# Antibody replacements against a HotDog ACOT-type domain

A leucine on a loop of the target offered a greasy foothold beside strands rich in charged side chains. The target was a HotDog ACOT-type domain-containing protein from the PVC group, and the binder was an antibody Fv. All structures, and all judgments of whether binding rose, fell or held, came from computation rather than measurement.

Target sequence: MKTYGHHIIVRQEHLNQYGYLFGGHVLSVIDGLAYIASVRTFPGRNFVTRAIEHAEFMAPARLGDLIEFQFGVERVGITSVVVRVKMFVRCGSCKGTGNLSFDGKIVMVCVDAEGCPVPVERRPAK

Starting design: VH: QVQLQQSGAELAKPGASVNLSCKASGYTSTDNYMHWVKQRPGQGLEWIGYILLSNGYTSYNQQFKDKATLTADKSSSTAYMQLSRLTYEDSSVYYCARPDNEYNPFSDYLSVWGTGTTVTVSS VL: DVLMTQIPLSLPVSLGDQASISCRSSQNLSSYDDDDYLEWYLQKPGQSPKLLIYKASNRFSGVPDRFSGSGSGTDFTLKISRVEAEDLGVYYCFQTYSKTKTFGSGTKLEIK

Predicted structure:
């Protein structure tokens, strides 16, 4: 499985009234990462989001925290792929691995120009 | 290779509490789910819940929410389970189990199990 | 909670026989993508459970190819093509689709 990484820093504009990173913003980033994983794994295909499943938010993130997303295509169906996304949070100056704060799956459907589902793979890999 | 070391057998009276531990070795003490499983003598397995060692986030089987309390000490890579208000039905072997995600960060499967801790509740 | 029903509860066999163990869930264990959140574990006498199969049909590393998992949705089967003495013990299915994870009741594989 090909795994990708993406890093952001928690900024003021994305906080809720309690000073925590807004969950809606996290989901917006994750949706984009699922698309990226899909098109990087299957170049020349187009994908739309069908579902976000088995998603858990496990810990808050605060201003200045470093966020690391790890994500990749975990399963390839006939017309869809499942992208797994984990989000890790640590303070910006801290060493070590971050704390797992989000874990979820995003179902991406391969579509043609008219938005109809089409097979992800058109030919067997050699 | 990750290994899970569980604390020794416990003998307790009805109404008491016991604390069980499960120490992970062979990994860094980074975030992973640690699951707890109950098995009554001669009976099947029951899932109790899990905890993230890094931050103490828990998910419980509702059946056990008032019975078991999961905690963790990240610095020692140790998960703990306190069983409260013990009854004879709490006499069981208790396992900890987790994924081995050393080379697959997305592994969810309980590939690593402790040897179990026997709790005996008797007067 | 997702109820997991295993059949049979006890399966007496002779060594070399084929064995088949059924597991049925009260809810579908897959979603849009046919990913079945069903695992199989073996607990040998006096031992901790060991993982055999994940995602309904994938053998875990080191599990002999005489073990195979099949099924989808609500109905799953574990087959052992030629039972060996080391295969004796209790088999559990385990669903992880829902928030509360649940084991099946167990199937004891034992000598006739």
């Amino acid at each position: 499985m090909k795994t990708y990484g993406h890093h952001i820093i928690v900024r003021q504009e994305h906080l809720n009234q309690y000073g925590y990173l807004f969950g809606g913003h996290v989901l917006s980033v994750i949706d984009g990462l699922a698309y990226i994983a899909s098109v990087r794994t299957f170049p020349g295909r187009n994908f739309v989001t069908r579902a976000i499943e088995h998603a858990e938010f496990m810990a808050p993130a605060r201003l200045g925290d470093l966020i690391e997303f790890q994500f990749g295509v975990e399963r390839v169906g006939i017309t869809s792929v499942v992208v797994r996304v984990k989000m890790f949070v640590r303070c910006g100056s801290c060493k070590g691995t971050g704390n797992l704060s989000f874990d979820g799956k995003i179902v991406m459907v391969c579509v043609d120009a008219e938005g109809c589902p089409v097979p992800v793979e058109r030919r067997p890999a050699k | 290779q990750v290994q899970l070391q569980q604390s020794g057998a416990e003998l307790a009276k009805p109404g008491a509490s016991v604390n069980l531990s499960c120490k992970a070795s062979g990994y860094t003490s980074t975030d992973n789910y640690m699951h707890w499983v109950k098995q009554r003598p001669g009976q099947g397995l029951e899932w109790i819940g899990y905890i993230l060692l890094s931050n103490g986030y828990t998910s419980y089987n509702q059946q056990f929410k008032d019975k078991a309390t999961l905690t963790a000490d990240k610095s020692s890579s140790t998960a703990y389970m306190q069983l409260s208000r013990l009854t004879y039905e709490d006499s069981s072997v208790y396992y900890c189990a987790r994924p081995d995600n050393e080379y697959n960060p997305f592994s969810d499967y309980l590939s690593v199990w402790g040897t179990g801790t026997t709790v005996t509740v008797s007067s | 909670d997702v109820l997991m029903t295993q059949i049979p509860l006890s399966l007496p066999v002779s060594l070399g026989d084929q064995a088949s163990i059924s597991c049925r869930s009260s809810q579908n264990l897959s979603s849009y993508d046919d990913d079945d959140y069903l695992e199989w574990y073996l607990q040998k006498p006096g031992q901790s459970p060991k993982l055999l199969i994940y995602k309904a049909s994938n053998r875990f590393s080191g599990v002999p190819d005489r073990f195979s998992g099949s099924g989808s949705g609500t109905d799953f089967t574990l087959k052992i093509s030629r039972v060996e003495a080391e295969d004796l013990g209790v088999y559990y299915c385990f669903q992880t689709y829902s928030k509360t994870k649940t084991f099946g009741s167990g199937t004891k594989l034992e000598i006739k």

Residues were numbered sequentially along each chain, not by an antibody scheme. Each trial was built on, and compared with, the incumbent, the best design so far.

## 1. Heavy-chain S54T and D108Q

Heavy-chain S54T with D108Q was predicted to be very harmful. The serine had rested against target N99, while the aspartate had formed a salt bridge with target R84, despite lying near the target's acidic E74 and D103. No reliable complex emerged. Neutral glutamine may have sacrificed more attraction than it relieved repulsion, but the branched threonine could also have contributed.

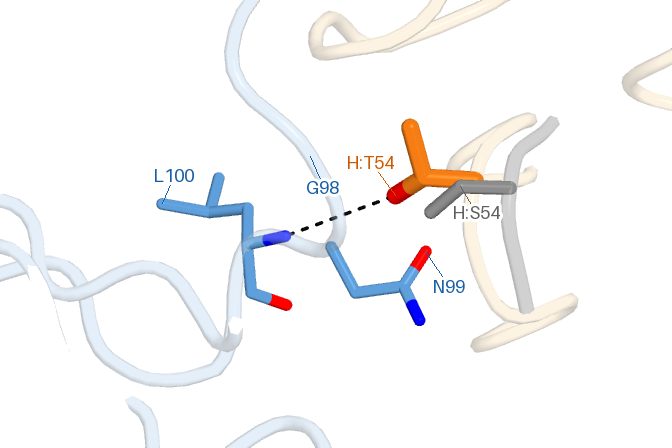
Heavy-chain S54T is shown by target G98, N99 and L100, with the old side chain gray, the new one orange and target residues blue. Only one of the repeated predictions is pictured each time, with dashes for its possible hydrogen bonds; the text follows the consensus of the predictions, so the two can differ.

## 2. Heavy-chain F106Y and light-chain Y37Q

The modelled interface deteriorated sharply with heavy-chain F106Y and light-chain Y37Q. The phenylalanine had nestled among target M1, T3, Q70, F71, R84 and K86. Light-chain Y37 had lain against target H54 and K105, hydrogen-bonding to the lysine. The variant could not be placed with confidence, leaving both the added hydroxyl and the lost ring as possible causes.

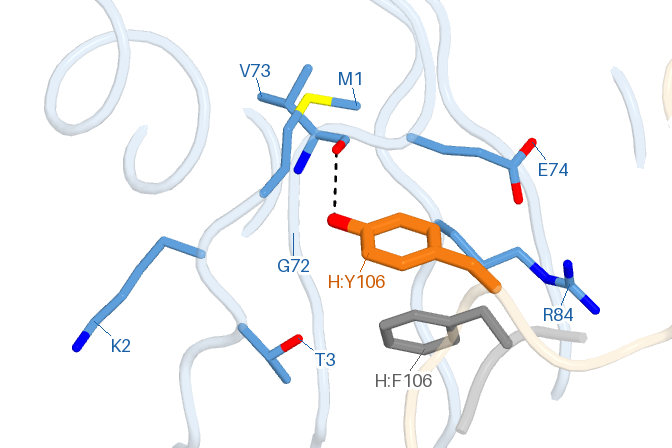
Heavy-chain F106Y appears with target residues including M1, T3, E74 and R84.

## 3. Light-chain S31G

Light-chain S31G alone was predicted to diminish binding greatly. The serine had hydrogen-bonded to target E53, and without it no dependable binding mode was found. Glycine lacks a hydroxyl and makes a backbone more flexible, so it probably cost that bond, the loop's shape, or both.

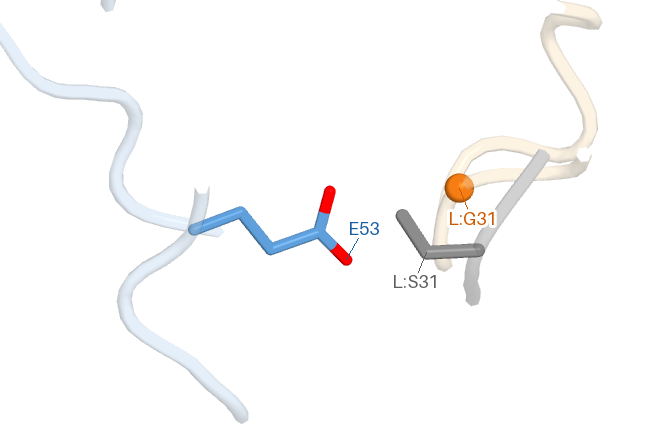
Light-chain S31G is drawn beside target E53.

## 4. Light-chain S31A and Y97N

Pairing light-chain S31A with Y97N was predicted to be severely harmful. Alanine could not supply the serine's hydroxyl to target E53. The tyrosine had leaned on target H54 and bonded to it through the backbone, and asparagine offered less packing surface. The new arrangement was uncertain, and the two effects could not be separated.

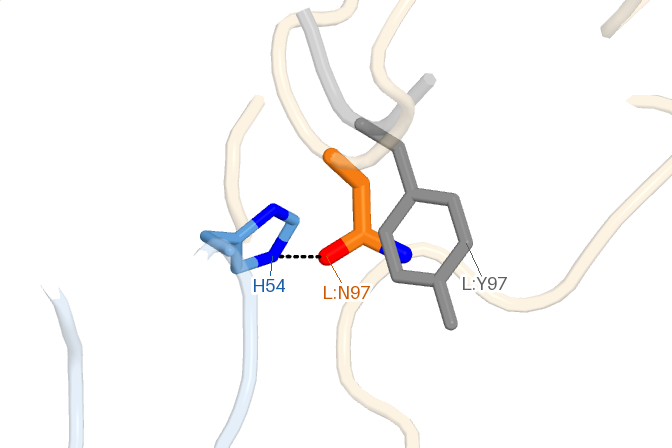
Light-chain Y97N is shown next to target H54.

## 5. Heavy-chain T30S and light-chain Y37V

With heavy-chain T30S and light-chain Y37V, the modelled interface deteriorated. The threonine had only grazed target T97, whereas the tyrosine had engaged target H54 and K105. Short, nonpolar valine therefore seemed the likelier cause, though there was no trustworthy structure to check.

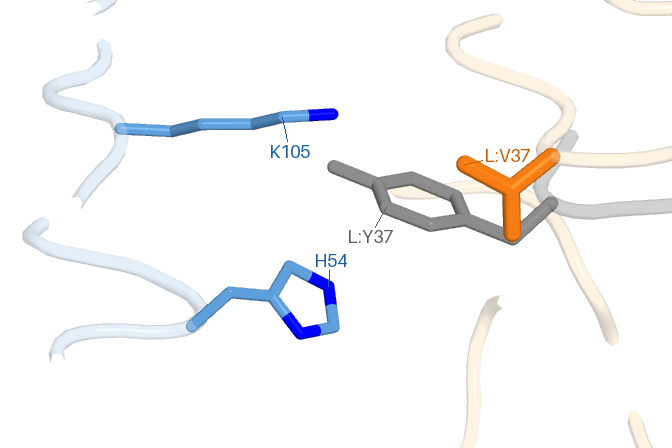
Light-chain Y37V appears with target H54 and K105.

## 6. Light-chain Y32L and Y97K

Light-chain Y32L and Y97K were predicted to diminish binding substantially. The first tyrosine had spread across target R50, A51, E53 and V107, and the second had met target H54. No convincing complex remained. Flat rings may have covered these strands and the adjoining loop better than leucine or flexible lysine could.

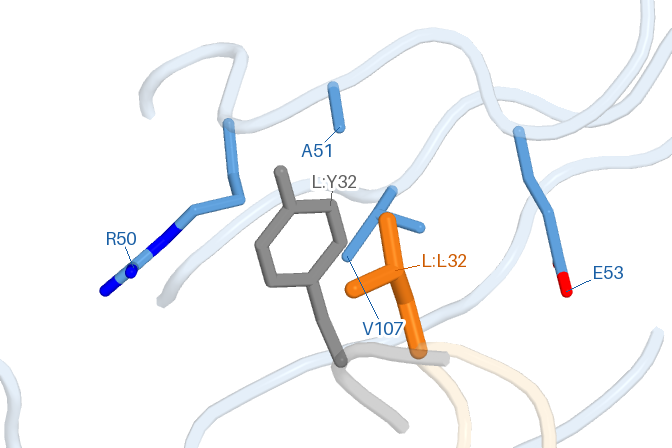
Light-chain Y32L is drawn with target R50, A51, E53 and V107.

## 7. Heavy-chain Y57K and F106Y

Heavy-chain Y57K plus F106Y made the modelled interface deteriorate badly. One replacement removed a ring from target M58, and the other added a hydroxyl to the ring lying by target M1, T3 and R84. The new contacts were unresolved. Heavy-chain F106Y had now accompanied two large setbacks, but neither isolated it.

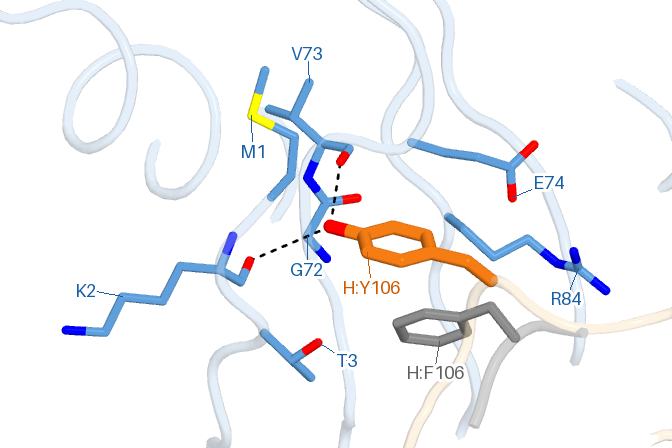
Heavy-chain F106Y is shown near target M1, K2, T3, G72, V73, E74 and R84.

## 8. Light-chain Y32D and D33L

Together, light-chain Y32D and D33L were predicted to be highly harmful. The original aspartate had hydrogen-bonded to target S80 and, through its backbone, to target R75. Leucine offered no polar side chain there, while the new aspartate traded a broad ring for a negative charge near target E53. Repulsion was plausible, but the antibody's placement was too doubtful to show it.

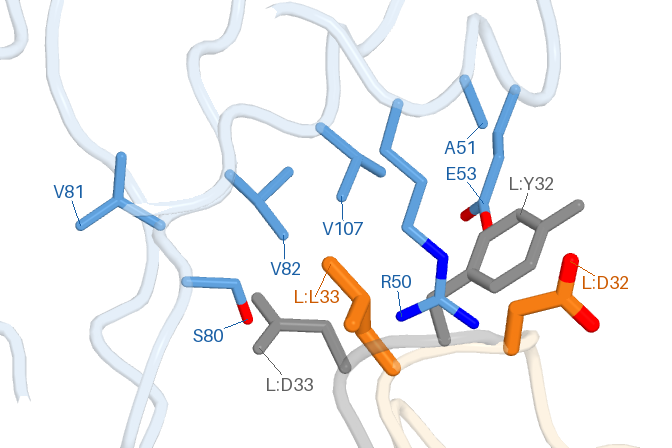
Light-chain Y32D and D33L appear with target residues including R50, E53, S80, V82 and V107.

## 9. Heavy-chain D31N and E102R

Heavy-chain D31N with E102R was predicted to boost binding. The aspartate had touched target L100 and hydrogen-bonded to its backbone. Asparagine kept those interactions, added a bond to the backbone of target G98, and packed against target F88 and N99. Its amide can donate hydrogen bonds as well as accept them, which may have suited this loop's exposed backbone.

Neither residue at heavy-chain position 102 made lasting target contact, though the charge reversal could have acted indirectly. Elsewhere, heavy-chain N55 gained a bond to the backbone of target M58, and light-chain Y37 lost its packing against target K105. Both replacements entered the incumbent.

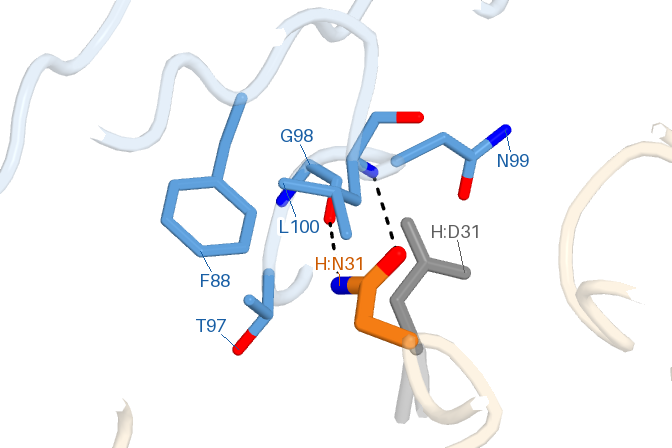
Heavy-chain D31N is drawn with target F88, T97, G98, N99 and L100.

## 10. Heavy-chain S54A and light-chain Y32V

Heavy-chain S54A and light-chain Y32V were predicted to diminish binding steeply. The serine had adjoined target N99, and the tyrosine had covered the patch around target A51 and V107. Valine was perhaps too small for that patch, although no credible binding geometry was available to apportion the loss.

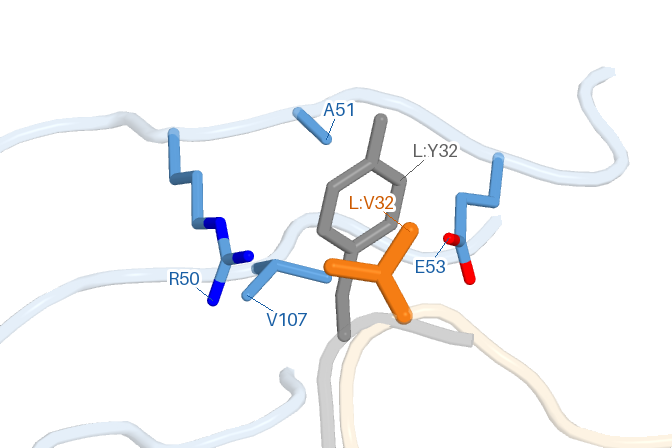
Light-chain Y32V is shown against target R50, A51, E53 and V107.

## 11. Light-chain D33L and Y97R

The modelled interface deteriorated under light-chain D33L and Y97R. Leucine exchanged the aspartate's hydrogen bonds for packing against target R75, G77, S80, V81 and V82. Arginine gave up the tyrosine's hold on target H54 and found no stable partner. Light-chain Y37 gained a bond to target E53, while light-chain D34 lost both its packing against target V82 and its unfavorable proximity to target E53 and E74. The gains apparently did not repay the losses.

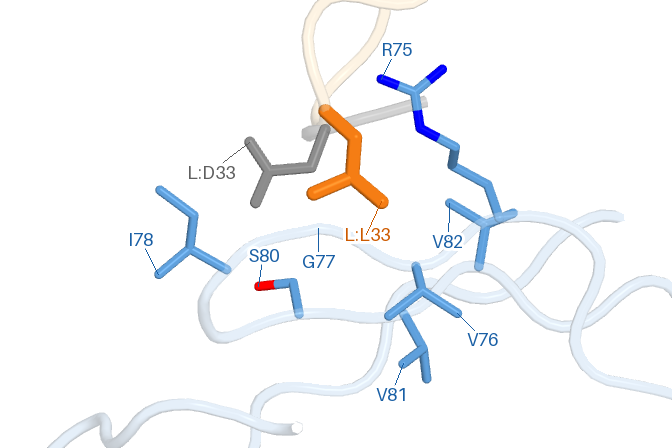
Light-chain D33L appears alongside target residues including R75, G77, S80, V81 and V82.

## 12. Heavy-chain F106W and light-chain T100P

The modelled interface improved with heavy-chain F106W and light-chain T100P. Tryptophan retained packing against target M1, T3, Q70, R84 and K86 and added a hydrogen bond to target T3, although contact with target F71 and a backbone bond to target R84 dropped away. Its indole may have placed a donor where tyrosine could not.

Proline, like the threonine before it, had no persistent target contact, but might have stiffened its loop, so the credit stayed shared. Heavy-chain Y33 stopped packing against target M58, and light-chain D35 came near the like-charged target E74. Both replacements were carried forward.

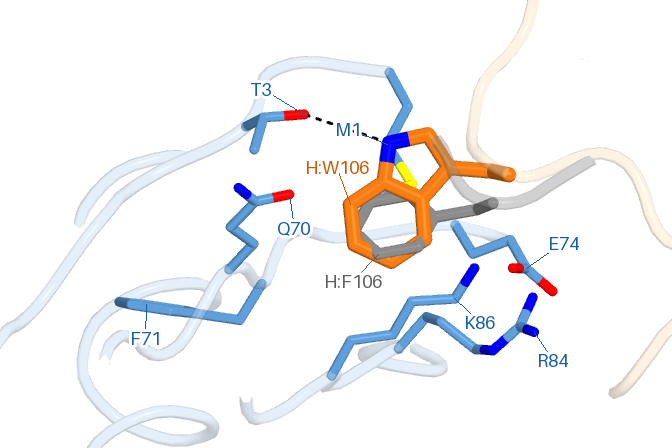
Heavy-chain F106W is drawn among target M1, T3, Q70, F71, E74, R84 and K86.

## 13. Heavy-chain Y33L

On its own, heavy-chain Y33L was predicted to be helpful. The tyrosine had initially engaged target M58, L100 and D103, but in the incumbent it merely brushed target E56 and M58. Leucine made no consistent contact, so local interactions did not explain the gain. The effect may have been indirect: heavy-chain W106 now reached target F71, and light-chain D35 no longer sat close to target E74. This variant became the incumbent.

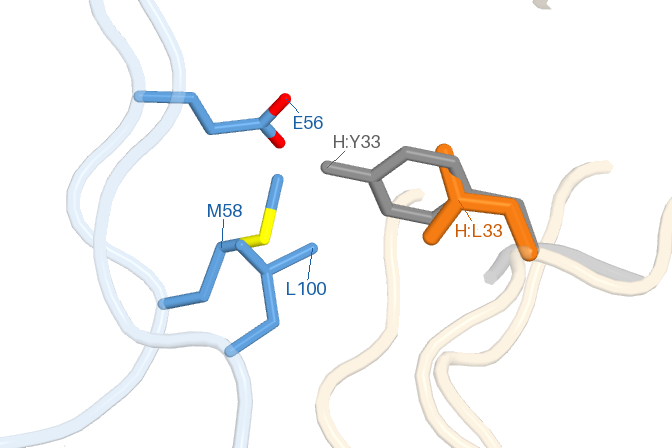
Heavy-chain Y33L is shown with target E56, M58 and L100.

## 14. Heavy-chain L52I and light-chain K55L

Heavy-chain L52I with light-chain K55L was predicted to be strongly harmful. The heavy-chain leucine had spanned target M58 and L100, whereas isoleucine, branching nearer the backbone, reached only the methionine. Replacing the lysine erased a salt bridge to target E74. Heavy-chain S54 and K74 also let go of target N99, while heavy-chain N55 settled against it and switched its hydrogen bond from the backbone of target M58 to that of L100. Either replacement could have driven the decline.

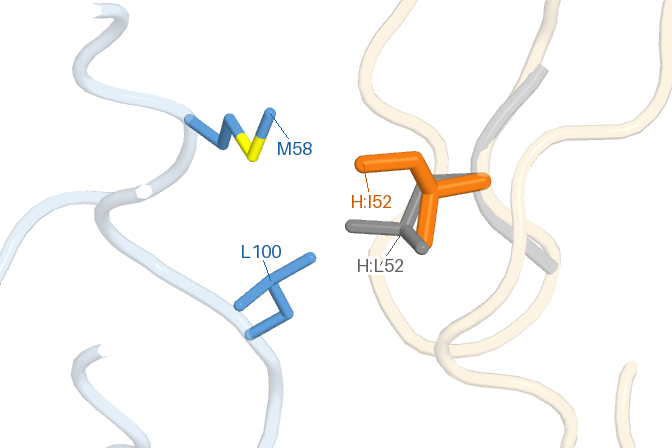
Heavy-chain L52I appears beside target M58 and L100.

## 15. Heavy-chain L52H and light-chain Y32I

Heavy-chain L52H and light-chain Y32I were predicted to diminish binding drastically. Histidine brought polarity to the hydrophobic target M58 and L100, and isoleucine removed the ring that had covered target R50, A51, E53 and V107. Both were plausible mismatches, but no well-defined complex was obtained.

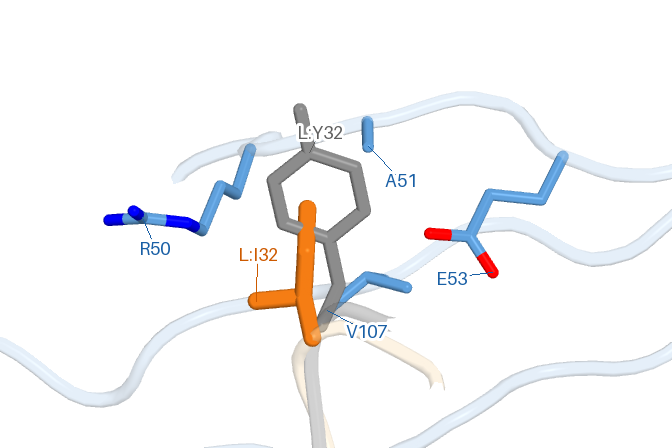
Light-chain Y32I is drawn near target R50, A51, E53 and V107.

## The resulting design

The best design came from trial 13 and carried heavy-chain D31N, Y33L, E102R and F106W with light-chain T100P. Its interface was confidently modelled and greatly improved over the start.

Final design: VH: QVQLQQSGAELAKPGASVNLSCKASGYTSTNNLMHWVKQRPGQGLEWIGYILLSNGYTSYNQQFKDKATLTADKSSSTAYMQLSRLTYEDSSVYYCARPDNRYNPWSDYLSVWGTGTTVTVSS VL: DVLMTQIPLSLPVSLGDQASISCRSSQNLSSYDDDDYLEWYLQKPGQSPKLLIYKASNRFSGVPDRFSGSGSGTDFTLKISRVEAEDLGVYYCFQTYSKPKTFGSGTKLEIK

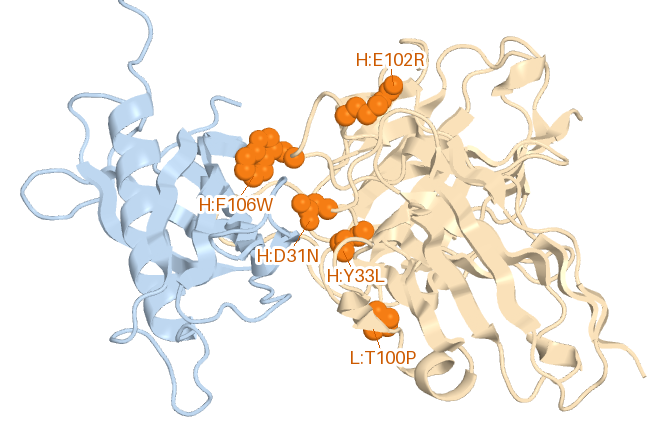
The whole final complex is shown with the target pale blue, the binder pale orange and side chains that differ from the start as orange spheres.

## What the predictions favored

On the heavy chain, the predictions favored a neutral amide at position 31 against the target's G98–L100 loop and tryptophan at 106 beside target T3, R84 and K86, though each arrived with a partner replacement. The preferred design kept heavy-chain L52 across target M58 and L100, Y57 against target E56 and M58, and D108 paired with target R84. Leucine was preferred to tyrosine at heavy-chain position 33, once that ring was scarcely engaged.

On the light chain, they favored a small hydroxyl at position 31 for target E53, the only retained residue tested alone. Tyrosines at light-chain positions 32, 37 and 97 covered the surface around target A51, H54 and K105. Light-chain D33 bonded to target S80, while light-chain D34, D35, K55 and K99 complemented the charges of target K105, R75, E74 and E56, respectively.

Mostly on the evidence of paired replacements, the predictions argued against trading well-packed tyrosines for nonaromatic residues, neutralizing salt bridges, altering heavy-chain L52 or placing tyrosine at heavy-chain position 106.